# Reading an antibody interface on a dioxygenase ferredoxin

The starting design was an antibody Fv modelled against the ferredoxin subunit of the bifunctional 3-phenylpropionate/cinnamic acid dioxygenase from Pseudomonadota. Every structure and every effect on binding described here was computed rather than measured.

Target sequence: MAASHLVAKTTEIAEDEAKRVTVGDQQIAIFNLDGTFYATDDVCTHAYASLSEGYIEDGCVECPLHAGLFDIKTGKAKGVPVVEDIKTFPVRVEGEDIYVEV

Starting design: VH: EVQLLESGGGLVQPGGSLRLSCAASGFISEDDDMSWVRQAPGKGLEWVSSIFIGPDPTYYADSVKGRFTISRDNSKNTLYLQMNSLRAEDTAVYYCARDNPAKRKKYYQTFVWGQGTTVTVSS VL: QAVLTQPASLSASPGASASLTCTLRSGIDVEYYVFYWYQQKPGSPPQYLLRYRSDKIKQQGSGVPSRFSGSKDASANAGILLISGLQSEDEADYYCMIFNGNDLVFGGGTKLTVL

Modelled complex:
Amino acid sequence: MAASHLVAKTTEIAEDEAKRVTVGDQQIAIFNLDGTFYATDDVCTHAYASLSEGYIEDGCVECPLHAGLFDIKTGKAKGVPVVEDIKTFPVRVEGEDIYVEV
Amino acid sequence: EVQLLESGGGLVQPGGSLRLSCAASGFISEDDDMSWVRQAPGKGLEWVSSIFIGPDPTYYADSVKGRFTISRDNSKNTLYLQMNSLRAEDTAVYYCARDNPAKRKKYYQTFVWGQGTTVTVSS
Amino acid sequence: QAVLTQPASLSASPGASASLTCTLRSGIDVEYYVFYWYQQKPGSPPQYLLRYRSDKIKQQGSGVPSRFSGSKDASANAGILLISGLQSEDEADYYCMIFNGNDLVFGGGTKLTVL
Repeated sequence: MAASHLVAKTTEIAEDEAKRVTVGDQQIAIFNLDGTFYATDDVCTHAYASLSEGYIEDGCVECPLHAGLFDIKTGKAKGVPVVEDIKTFPVRVEGEDIYVEV
Repeated sequence: EVQLLESGGGLVQPGGSLRLSCAASGFISEDDDMSWVRQAPGKGLEWVSSIFIGPDPTYYADSVKGRFTISRDNSKNTLYLQMNSLRAEDTAVYYCARDNPAKRKKYYQTFVWGQGTTVTVSS
Repeated sequence: QAVLTQPASLSASPGASASLTCTLRSGIDVEYYVFYWYQQKPGSPPQYLLRYRSDKIKQQGSGVPSRFSGSKDASANAGILLISGLQSEDEADYYCMIFNGNDLVFGGGTKLTVL
């Protein structure tokens, strides 16, 4: 059931920023890392928190609640306090259109 | 003016039970992570238990697992700590603390502490 | 071995600086942790001072003077609370804290005396 969805324009998300988008009933965080776009679940794996609201540094995002750190490209948890990886989604950019496969 | 006010402390014999309450005002307690932290006389701070937002998962220090239960009553904006099978080493001031959720990137709120309530476990 | 270790006491003169260390147990890397710092005066609950992950990710508590700052010393595997321009009211107990998994872990605290 993976389908490609237009979720945002590239101009909506500045470098080192993120935007939450909704596809169906899923919340997805779209990140702009040095002009390349990545997507993860927006909800942190061990607490209800929005990753699109977290601080971004060196390709990682800090969960706002418990200061856990995730690698945005891979979804891998970067040590404590988080131990469960976050789900990622394929992203495709066509012109200024950002598509996410859900 | 966020405020936390603990109550329910007192003198109890070993093996007894107490329920601590923490009344919150100026915020909705169910929207934030909440914790109990204790401090024995002349000692440092020791984390006891937390309840996190979302499906309200609960976590406990090893020293209290199986004996203490953290909960909250959203209709009363109140956090609880049910303490069973109390021991002398549970004697402490118990603080309720609001963990400052950083739901908005630029506007972290501070970790807020209550005034504490004293529990004395003595035979 | 305790997860966080703080020296039990530290003394410094008014106007000087105090550097309070909070050392992580070996095998745990300071790079991945956010250090939270609290001040506690006798008879009072603790009060939040600041948190520090990096120079880009750090937050000062409301009303906390800028002479309080955080840093990390990677070679010592430690978080650092620096208090510059020490004043007599800075005499207090200071605790560091980290999230370790779903647990909150406090250091043992440092009693700062301002001579």

Residues are numbered sequentially along each chain, without an antibody numbering scheme.

VH sat over the target loop carrying Pro64, Leu65 and His66, with VH Asp33 hydrogen-bonded to the histidine and VH Phe52 resting against it. VL covered a neighbouring acidic patch, where VL Arg51 and Arg53 formed salt bridges with target Glu62, and VL Ser54 hydrogen-bonded to target Glu57. Its first and third loops also reached target Lys78, Val80 and Pro81.

Each design below was built on the best one so far, called the template, and compared with it.

## 1. VL R53Y

VL Arg53, in CDR-L2, lay against target Glu62 and Leu69, paired with the glutamate's charge and hydrogen-bonded to the backbone of target Ala67. Replacing it with tyrosine was predicted to diminish binding sharply. The Fv could no longer be placed reliably, perhaps because a rigid, neutral ring cannot stand in for a flexible, positive side chain.

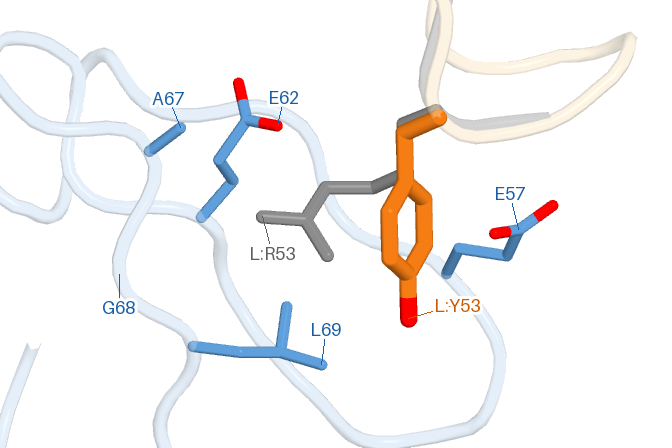
VL R53Y laid onto the template's pose, with the old side chain gray, the new one orange, and target Glu57, Glu62, Ala67, Gly68 and Leu69 blue. Only one of the repeated predictions is pictured each time, with dashes for its possible hydrogen bonds; a bond that most other predictions lack is treated as absent in the text.

## 2. VL R51Y/N100T

Framework residue VL Arg51 formed a salt bridge with target Glu62, while VL Asn100, in CDR-L3, only grazed target Val80. Together the mutations were predicted to diminish binding greatly, and no dependable complex emerged. Loss of the salt bridge seemed the likelier cause, though the effects were not separated.

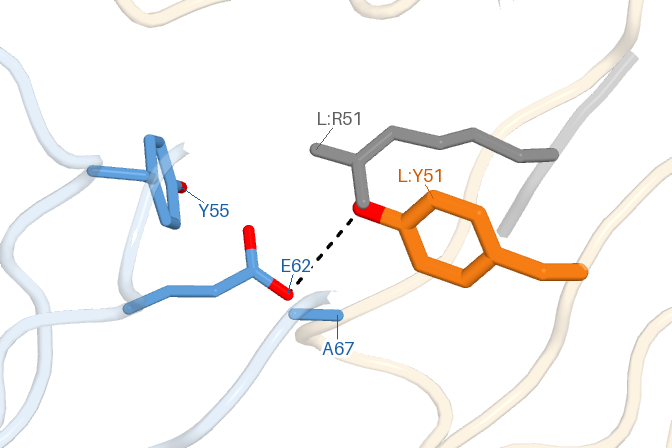
VL R51Y beside target Tyr55, Glu62 and Ala67.

## 3. VH P101V / VL Y33I

VH Pro101, in CDR-H3, rested on target Leu65, and VL Tyr33, in CDR-L1, on target Val80. This pair of mutations was predicted to boost binding, and the design became the template.

VH Val101 stayed against Leu65. VL Ile33 only brushed Val80, which now met VL Asn100, while contacts from VH Ala102 to target Pro64 and from VL Phe99 to target Pro81 disappeared. Branched aliphatic side chains may have suited these nonpolar surfaces, but the contacts did not clearly explain the gain, and neither mutation could be credited alone.

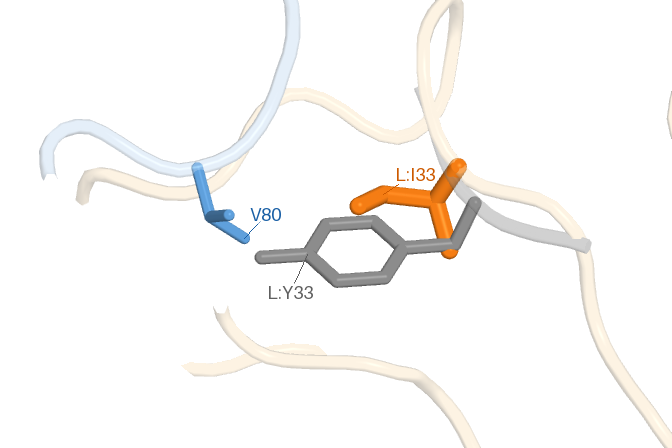
VL Y33I beside target Val80.

## 4. VL R51W/K56N

Tryptophan replaced VL Arg51, the partner of target Glu62, and asparagine replaced VL Lys56, which scarcely reached target Glu57 from CDR-L2. Predicted binding diminished steeply, with no trustworthy placement of the Fv. Removing positive charge beside an acidic patch probably hurt, and the bulky indole may have added to the cost.

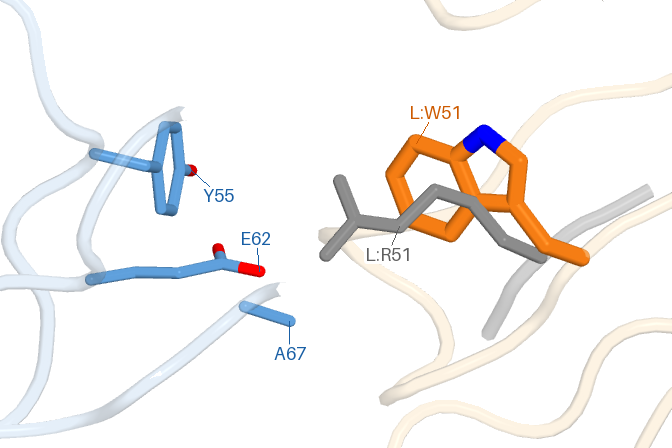
VL R51W with target Tyr55, Glu62 and Ala67.

## 5. VL R53L

VL Arg53, still engaging target Glu62, Leu69 and the Ala67 backbone, became leucine. The mutation was predicted to diminish binding. Leucine kept only the contact with Leu69; elsewhere, VH Lys105 left target Glu53 and VL Gln59 lost its hydrogen bond to target Tyr55. Leucine apparently mimicked the arginine's hydrocarbon stem but offered nothing in place of its charged tip.

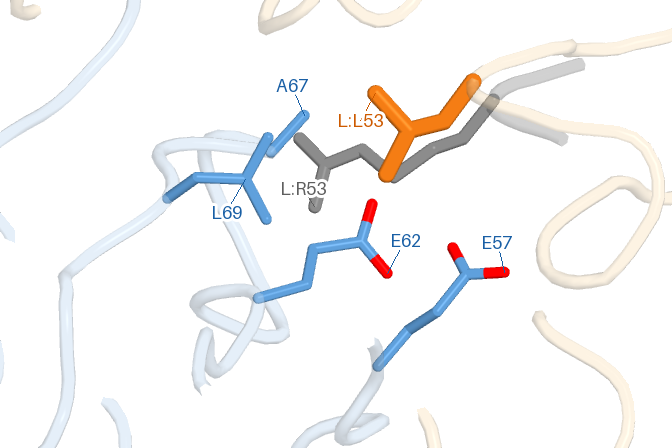
VL R53L among target Glu57, Glu62, Ala67 and Leu69.

## 6. VL R53F

Phenylalanine next took the place of VL Arg53 against target Glu62, Ala67 and Leu69. This was predicted to diminish binding severely, and the binding geometry became uncertain. Since leucine was also uncharged and cost less, the ring's shape was probably a further liability.

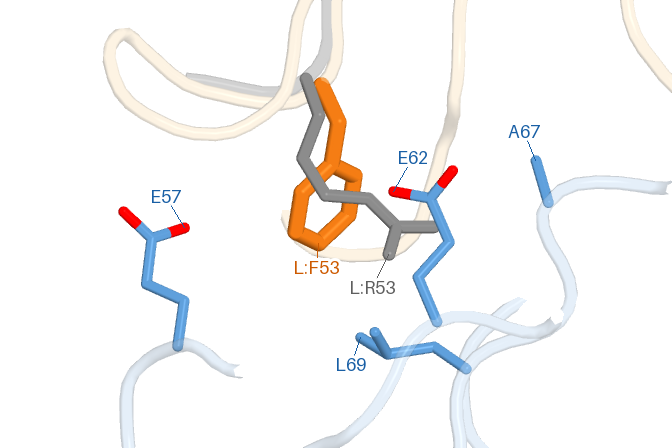
VL R53F laid onto the template's pose, near target Glu57, Glu62, Ala67 and Leu69.

## 7. VL I57W

VL Ile57, in CDR-L2, nestled against target Tyr55 and Glu57. Enlarging it to tryptophan diminished predicted binding.

The indole kept Tyr55 but traded Glu57 for target Glu62. VL Arg53 stopped packing against Glu62, and VL Ser54 lost its hydrogen bond to Glu57. In CDR-H3, VH Val101 reached target Pro64, and VH Arg104 replaced Lys105 at target Glu53. The larger ring may have crowded the polar network around CDR-L2.

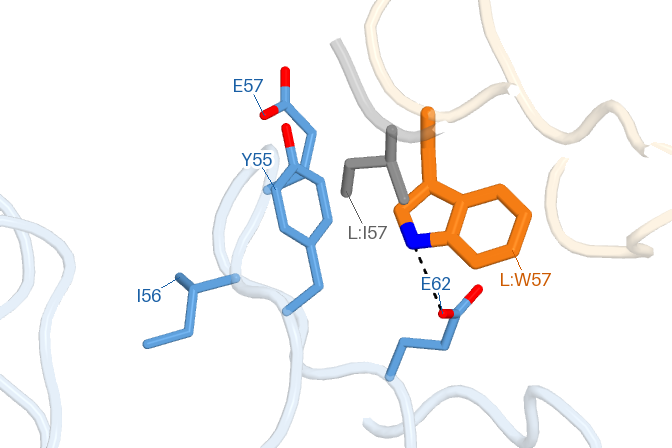
VL I57W with target Tyr55, Ile56, Glu57 and Glu62.

## 8. VH P55Y / VL R53Y

VH Pro55, in CDR-H2, leaned on target Tyr48, and VL Arg53 held target Glu62, Ala67 and Leu69. With tyrosine at both positions, binding was predicted to diminish greatly, and no reliable arrangement was found. R53Y had been similarly costly alone, so little could be learned about P55Y.

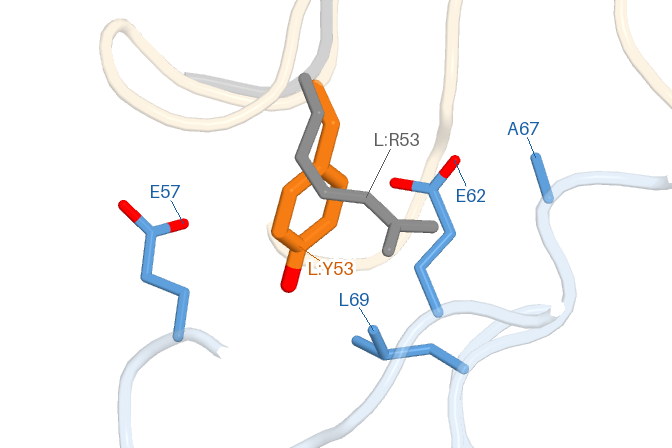
VL R53Y superimposed on the template's pose, with target Glu57, Glu62, Ala67 and Leu69.

## 9. VL R51G

Glycine removed the side chain of VL Arg51, which had paired with target Glu62. The prediction was for greatly diminished binding.

The glycine made no lasting contact with the target. VH Lys105, VL Gln59 and VL Asn100 also lost interactions with target Glu53, Tyr55 and Val80, respectively. Because this lone mutation added no bulk, it suggested that the arginine itself mattered, probably by anchoring VL through its salt bridge.

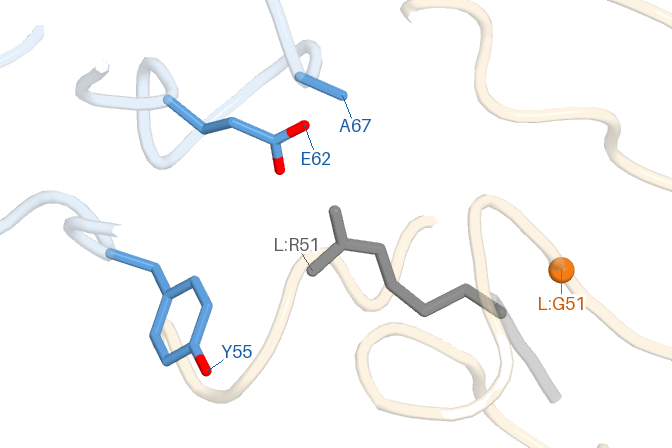
VL R51G near target Tyr55, Glu62 and Ala67.

## 10. VL R53Y

The mutation from design 1 was repeated on the design 3 template, where VL Arg53 made the same contacts with target Glu62, Ala67 and Leu69. Again it was predicted to diminish binding sharply, leaving the Fv without a convincing position. The template's mutations evidently had not relieved its dependence on this arginine.

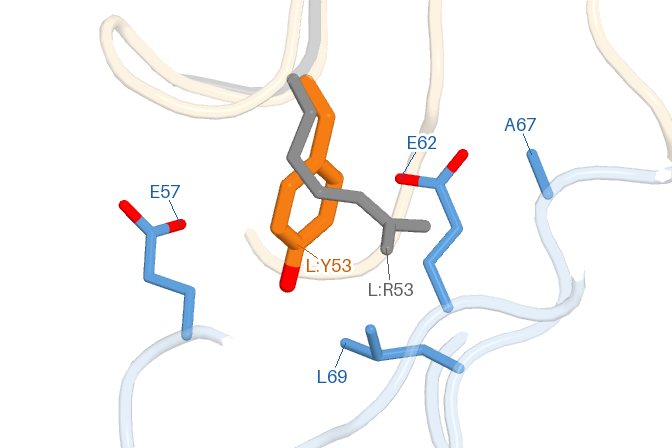
VL R53Y overlaid on the template's pose beside target Glu57, Glu62, Ala67 and Leu69.

## 11. VH F52W/I53R

In CDR-H2, VH Phe52 touched target His66, and VH Ile53 touched target Tyr48 and Leu65. Mutating them to tryptophan and arginine left predicted binding essentially unchanged, so the template stayed.

VH Trp52 spread across target His46, Ala47 and His66, while VH Arg53 kept the isoleucine's contacts and hydrogen-bonded to the Tyr48 backbone. The Fv shifted, bringing CDR-H3 onto target Pro64 and taking VL Asn100 off target Val80. Gains and losses may have cancelled, a reminder that added contacts need not improve a design.

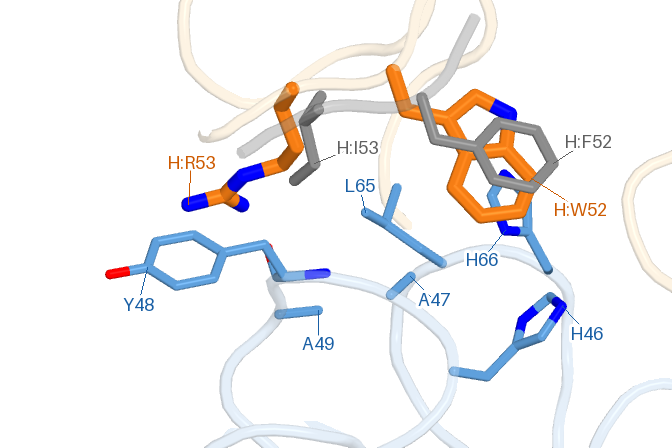
VH F52W/I53R with target His46, Ala47, Tyr48, Leu65 and His66.

## 12. VH V101L / VL R51L

Leucine replaced both VH Val101, which lay on target Leu65, and VL Arg51, which bridged to target Glu62. The combination was predicted to diminish binding heavily and gave no credible complex. Every earlier replacement of VL Arg51 had fared similarly, making it the main suspect and leaving the effect of V101L unknown.

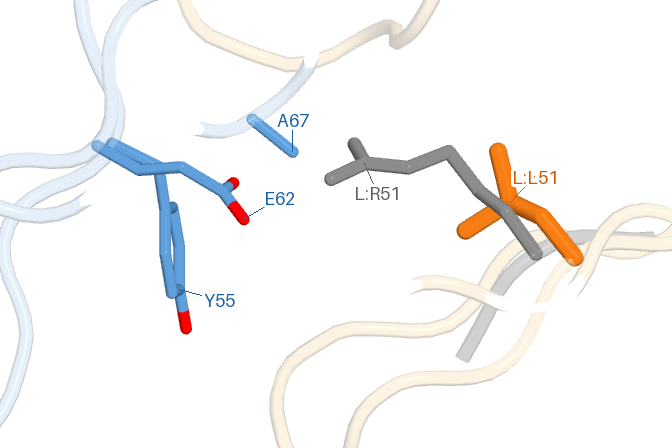
VL R51L next to target Tyr55, Glu62 and Ala67.

## 13. VH F52E

VH Phe52, whose ring lay against target His66, became glutamate. This mutation was predicted to boost binding and was carried forward in the new template.

VH Glu52 kept the packing and added a hydrogen bond to His66. CDR-L3 closed in as well, with the VL Gly101 backbone hydrogen-bonding to the histidine and VL Asn102 touching it. An imidazole can donate a hydrogen bond to a carboxylate, so this site may have preferred a polar partner to an aromatic one.

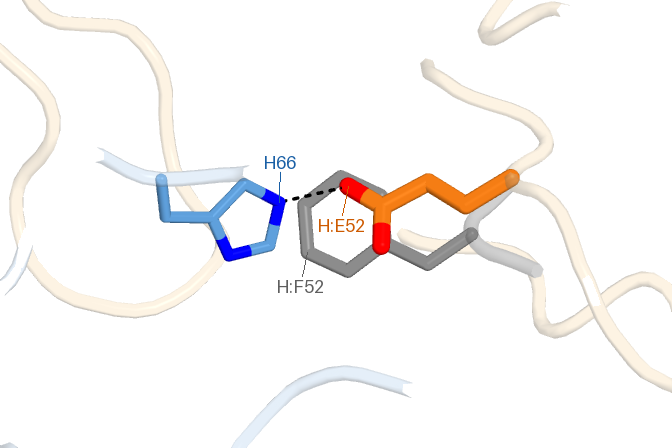
VH F52E beside target His66.

## 14. VL R53F/K56S

In this template, VL Arg53 formed salt bridges with target Glu57 and Glu62, lay against Glu62 and Leu69, and hydrogen-bonded to the target backbone at Tyr55, Glu57 and Cys60. VL Lys56 merely skimmed Glu57. Exchanging them for phenylalanine and serine was predicted to diminish binding drastically. The complex could not be modelled with confidence, most likely because phenylalanine supplied none of those polar bonds.

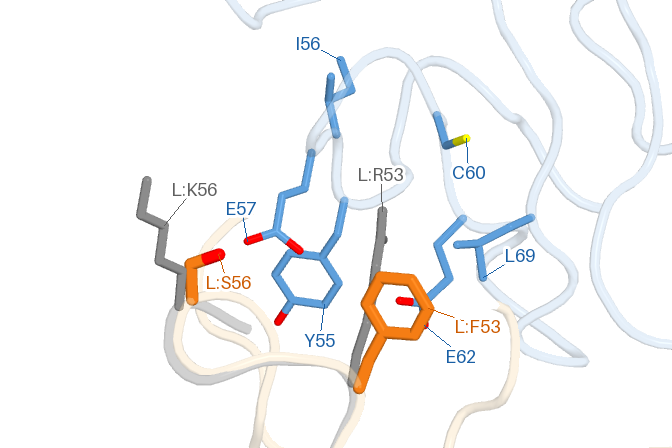
VL R53F/K56S laid onto the template's pose, with target Tyr55, Glu57, Cys60, Glu62 and Leu69.

## 15. VL R53N

Asparagine replaced VL Arg53 in its network around target Glu57, Glu62 and Leu69. Predicted binding diminished by a wide margin. VL Asn53 managed only a hydrogen bond to Glu62, and VL Gln59 lost its bond to target Tyr55. Polarity alone seemed insufficient without the arginine's reach and charge.

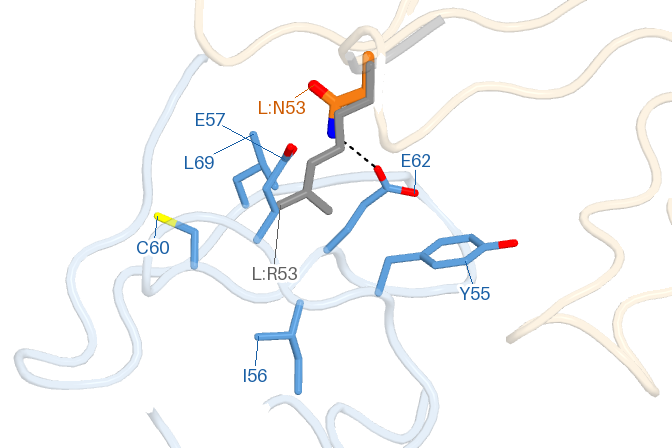
VL R53N among target Tyr55, Glu57, Cys60, Glu62 and Leu69.

## 16. VL G101N

VL Gly101, in CDR-L3, hydrogen-bonded to target His66 through its backbone. Giving it an asparagine side chain was predicted to diminish binding strongly.

Its backbone now bonded to that of target Pro81. VL Ile33 lost contact with target Gly79, while VH Asp33 gained a hydrogen bond to His66. Glycine permits backbone angles that most residues resist, so the mutation may have reshaped the loop unfavorably.

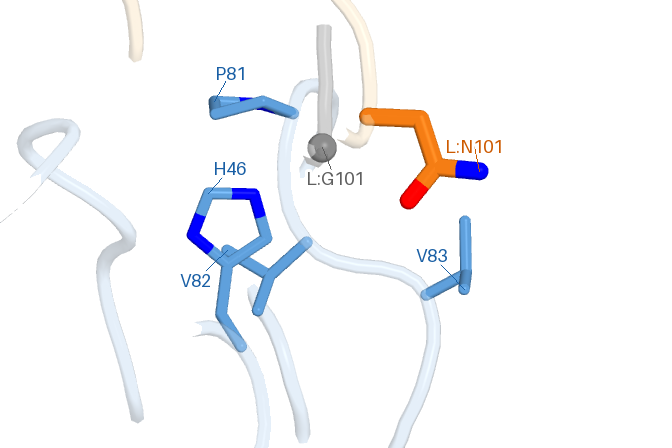
VL G101N with target His46, Pro81, Val82 and Val83.

## 17. VH Y107P

VH Tyr107, in CDR-H3, had no persistent contact with the target. Proline here was predicted to boost binding, and this design became the template.

The proline made no steady contact either. VH Asp33 now touched and hydrogen-bonded to target His66, while VH Glu52 and VL Gly101 lost their hydrogen bonds to it, and VH Asp31 came near the like-charged target Glu53. These changes did not explain the gain. Proline may have acted indirectly, restraining CDR-H3 in a useful shape.

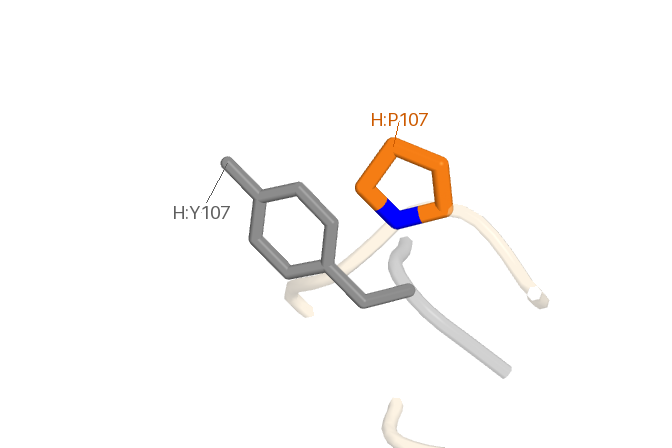
VH Y107P, with no target residue close enough to be drawn.

## 18. VH V101G

VH Val101, now resting on target Pro64 and Leu65, was cut back to glycine. Predicted binding held about level, and the template was kept. Glycine hardly reached either residue, but VH Lys103 met Pro64 and VL Tyr32 met target Gly79, which may have compensated.

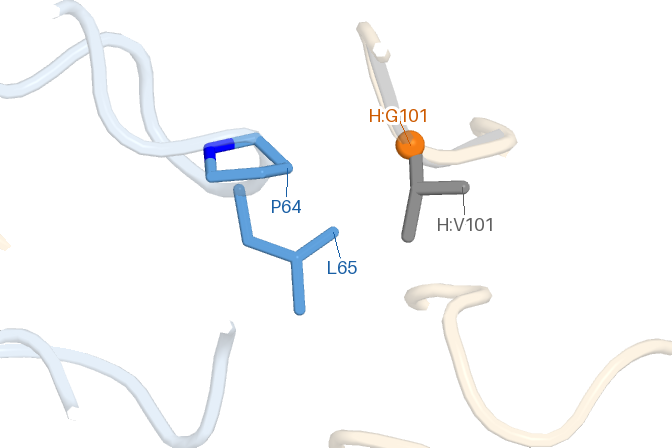
VH V101G beside target Pro64 and Leu65.

## The resulting design and the target's preferences

Design 17 was the best overall, carrying VH F52E/P101V/Y107P and VL Y33I. Together these mutations were predicted to boost binding greatly over the start, and the interface was modelled with confidence.

Final design: VH: EVQLLESGGGLVQPGGSLRLSCAASGFISEDDDMSWVRQAPGKGLEWVSSIEIGPDPTYYADSVKGRFTISRDNSKNTLYLQMNSLRAEDTAVYYCARDNVAKRKKPYQTFVWGQGTTVTVSS VL: QAVLTQPASLSASPGASASLTCTLRSGIDVEYIVFYWYQQKPGSPPQYLLRYRSDKIKQQGSGVPSRFSGSKDASANAGILLISGLQSEDEADYYCMIFNGNDLVFGGGTKLTVL

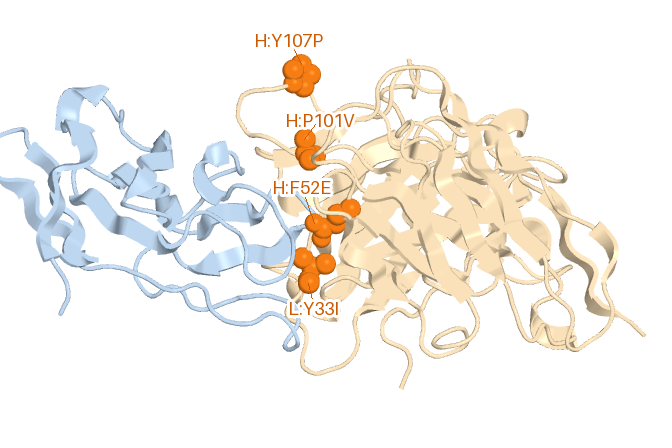
The final complex, with the target pale blue, the binder pale orange and the side chains that differ from the start as orange spheres.

Above all, the predictions favored arginine at VL positions 51 and 53, facing the acidic patch around target Glu62. In the final model, VL Arg51 supplied the salt bridge and VL Arg53 lay against target Glu62 and Leu69, suggesting that both charge and a long, slender shape mattered. Nearby, VL position 57 did better with isoleucine than tryptophan against target Tyr55.

Around target His66, the predictions favored polar surroundings: glutamate at VH position 52, accompanied by VH Asp33 and VL Asn102, with glycine kept at VL position 101. In the final model, Glu52 still touched His66 but hydrogen-bonded to the backbone of target Tyr48.

CDR-H3 did well with proline at VH position 107 and accepted valine or glycine at 101. VH Lys103 paired with target Glu53, and VH Arg104 and Lys105 with target Glu17, although no mutation tested these salt bridges.

The changes to avoid, according to the predictions, were replacing either VL arginine with a neutral residue, especially an aromatic at 53, adding bulk at VL position 57, and putting asparagine in place of VL Gly101.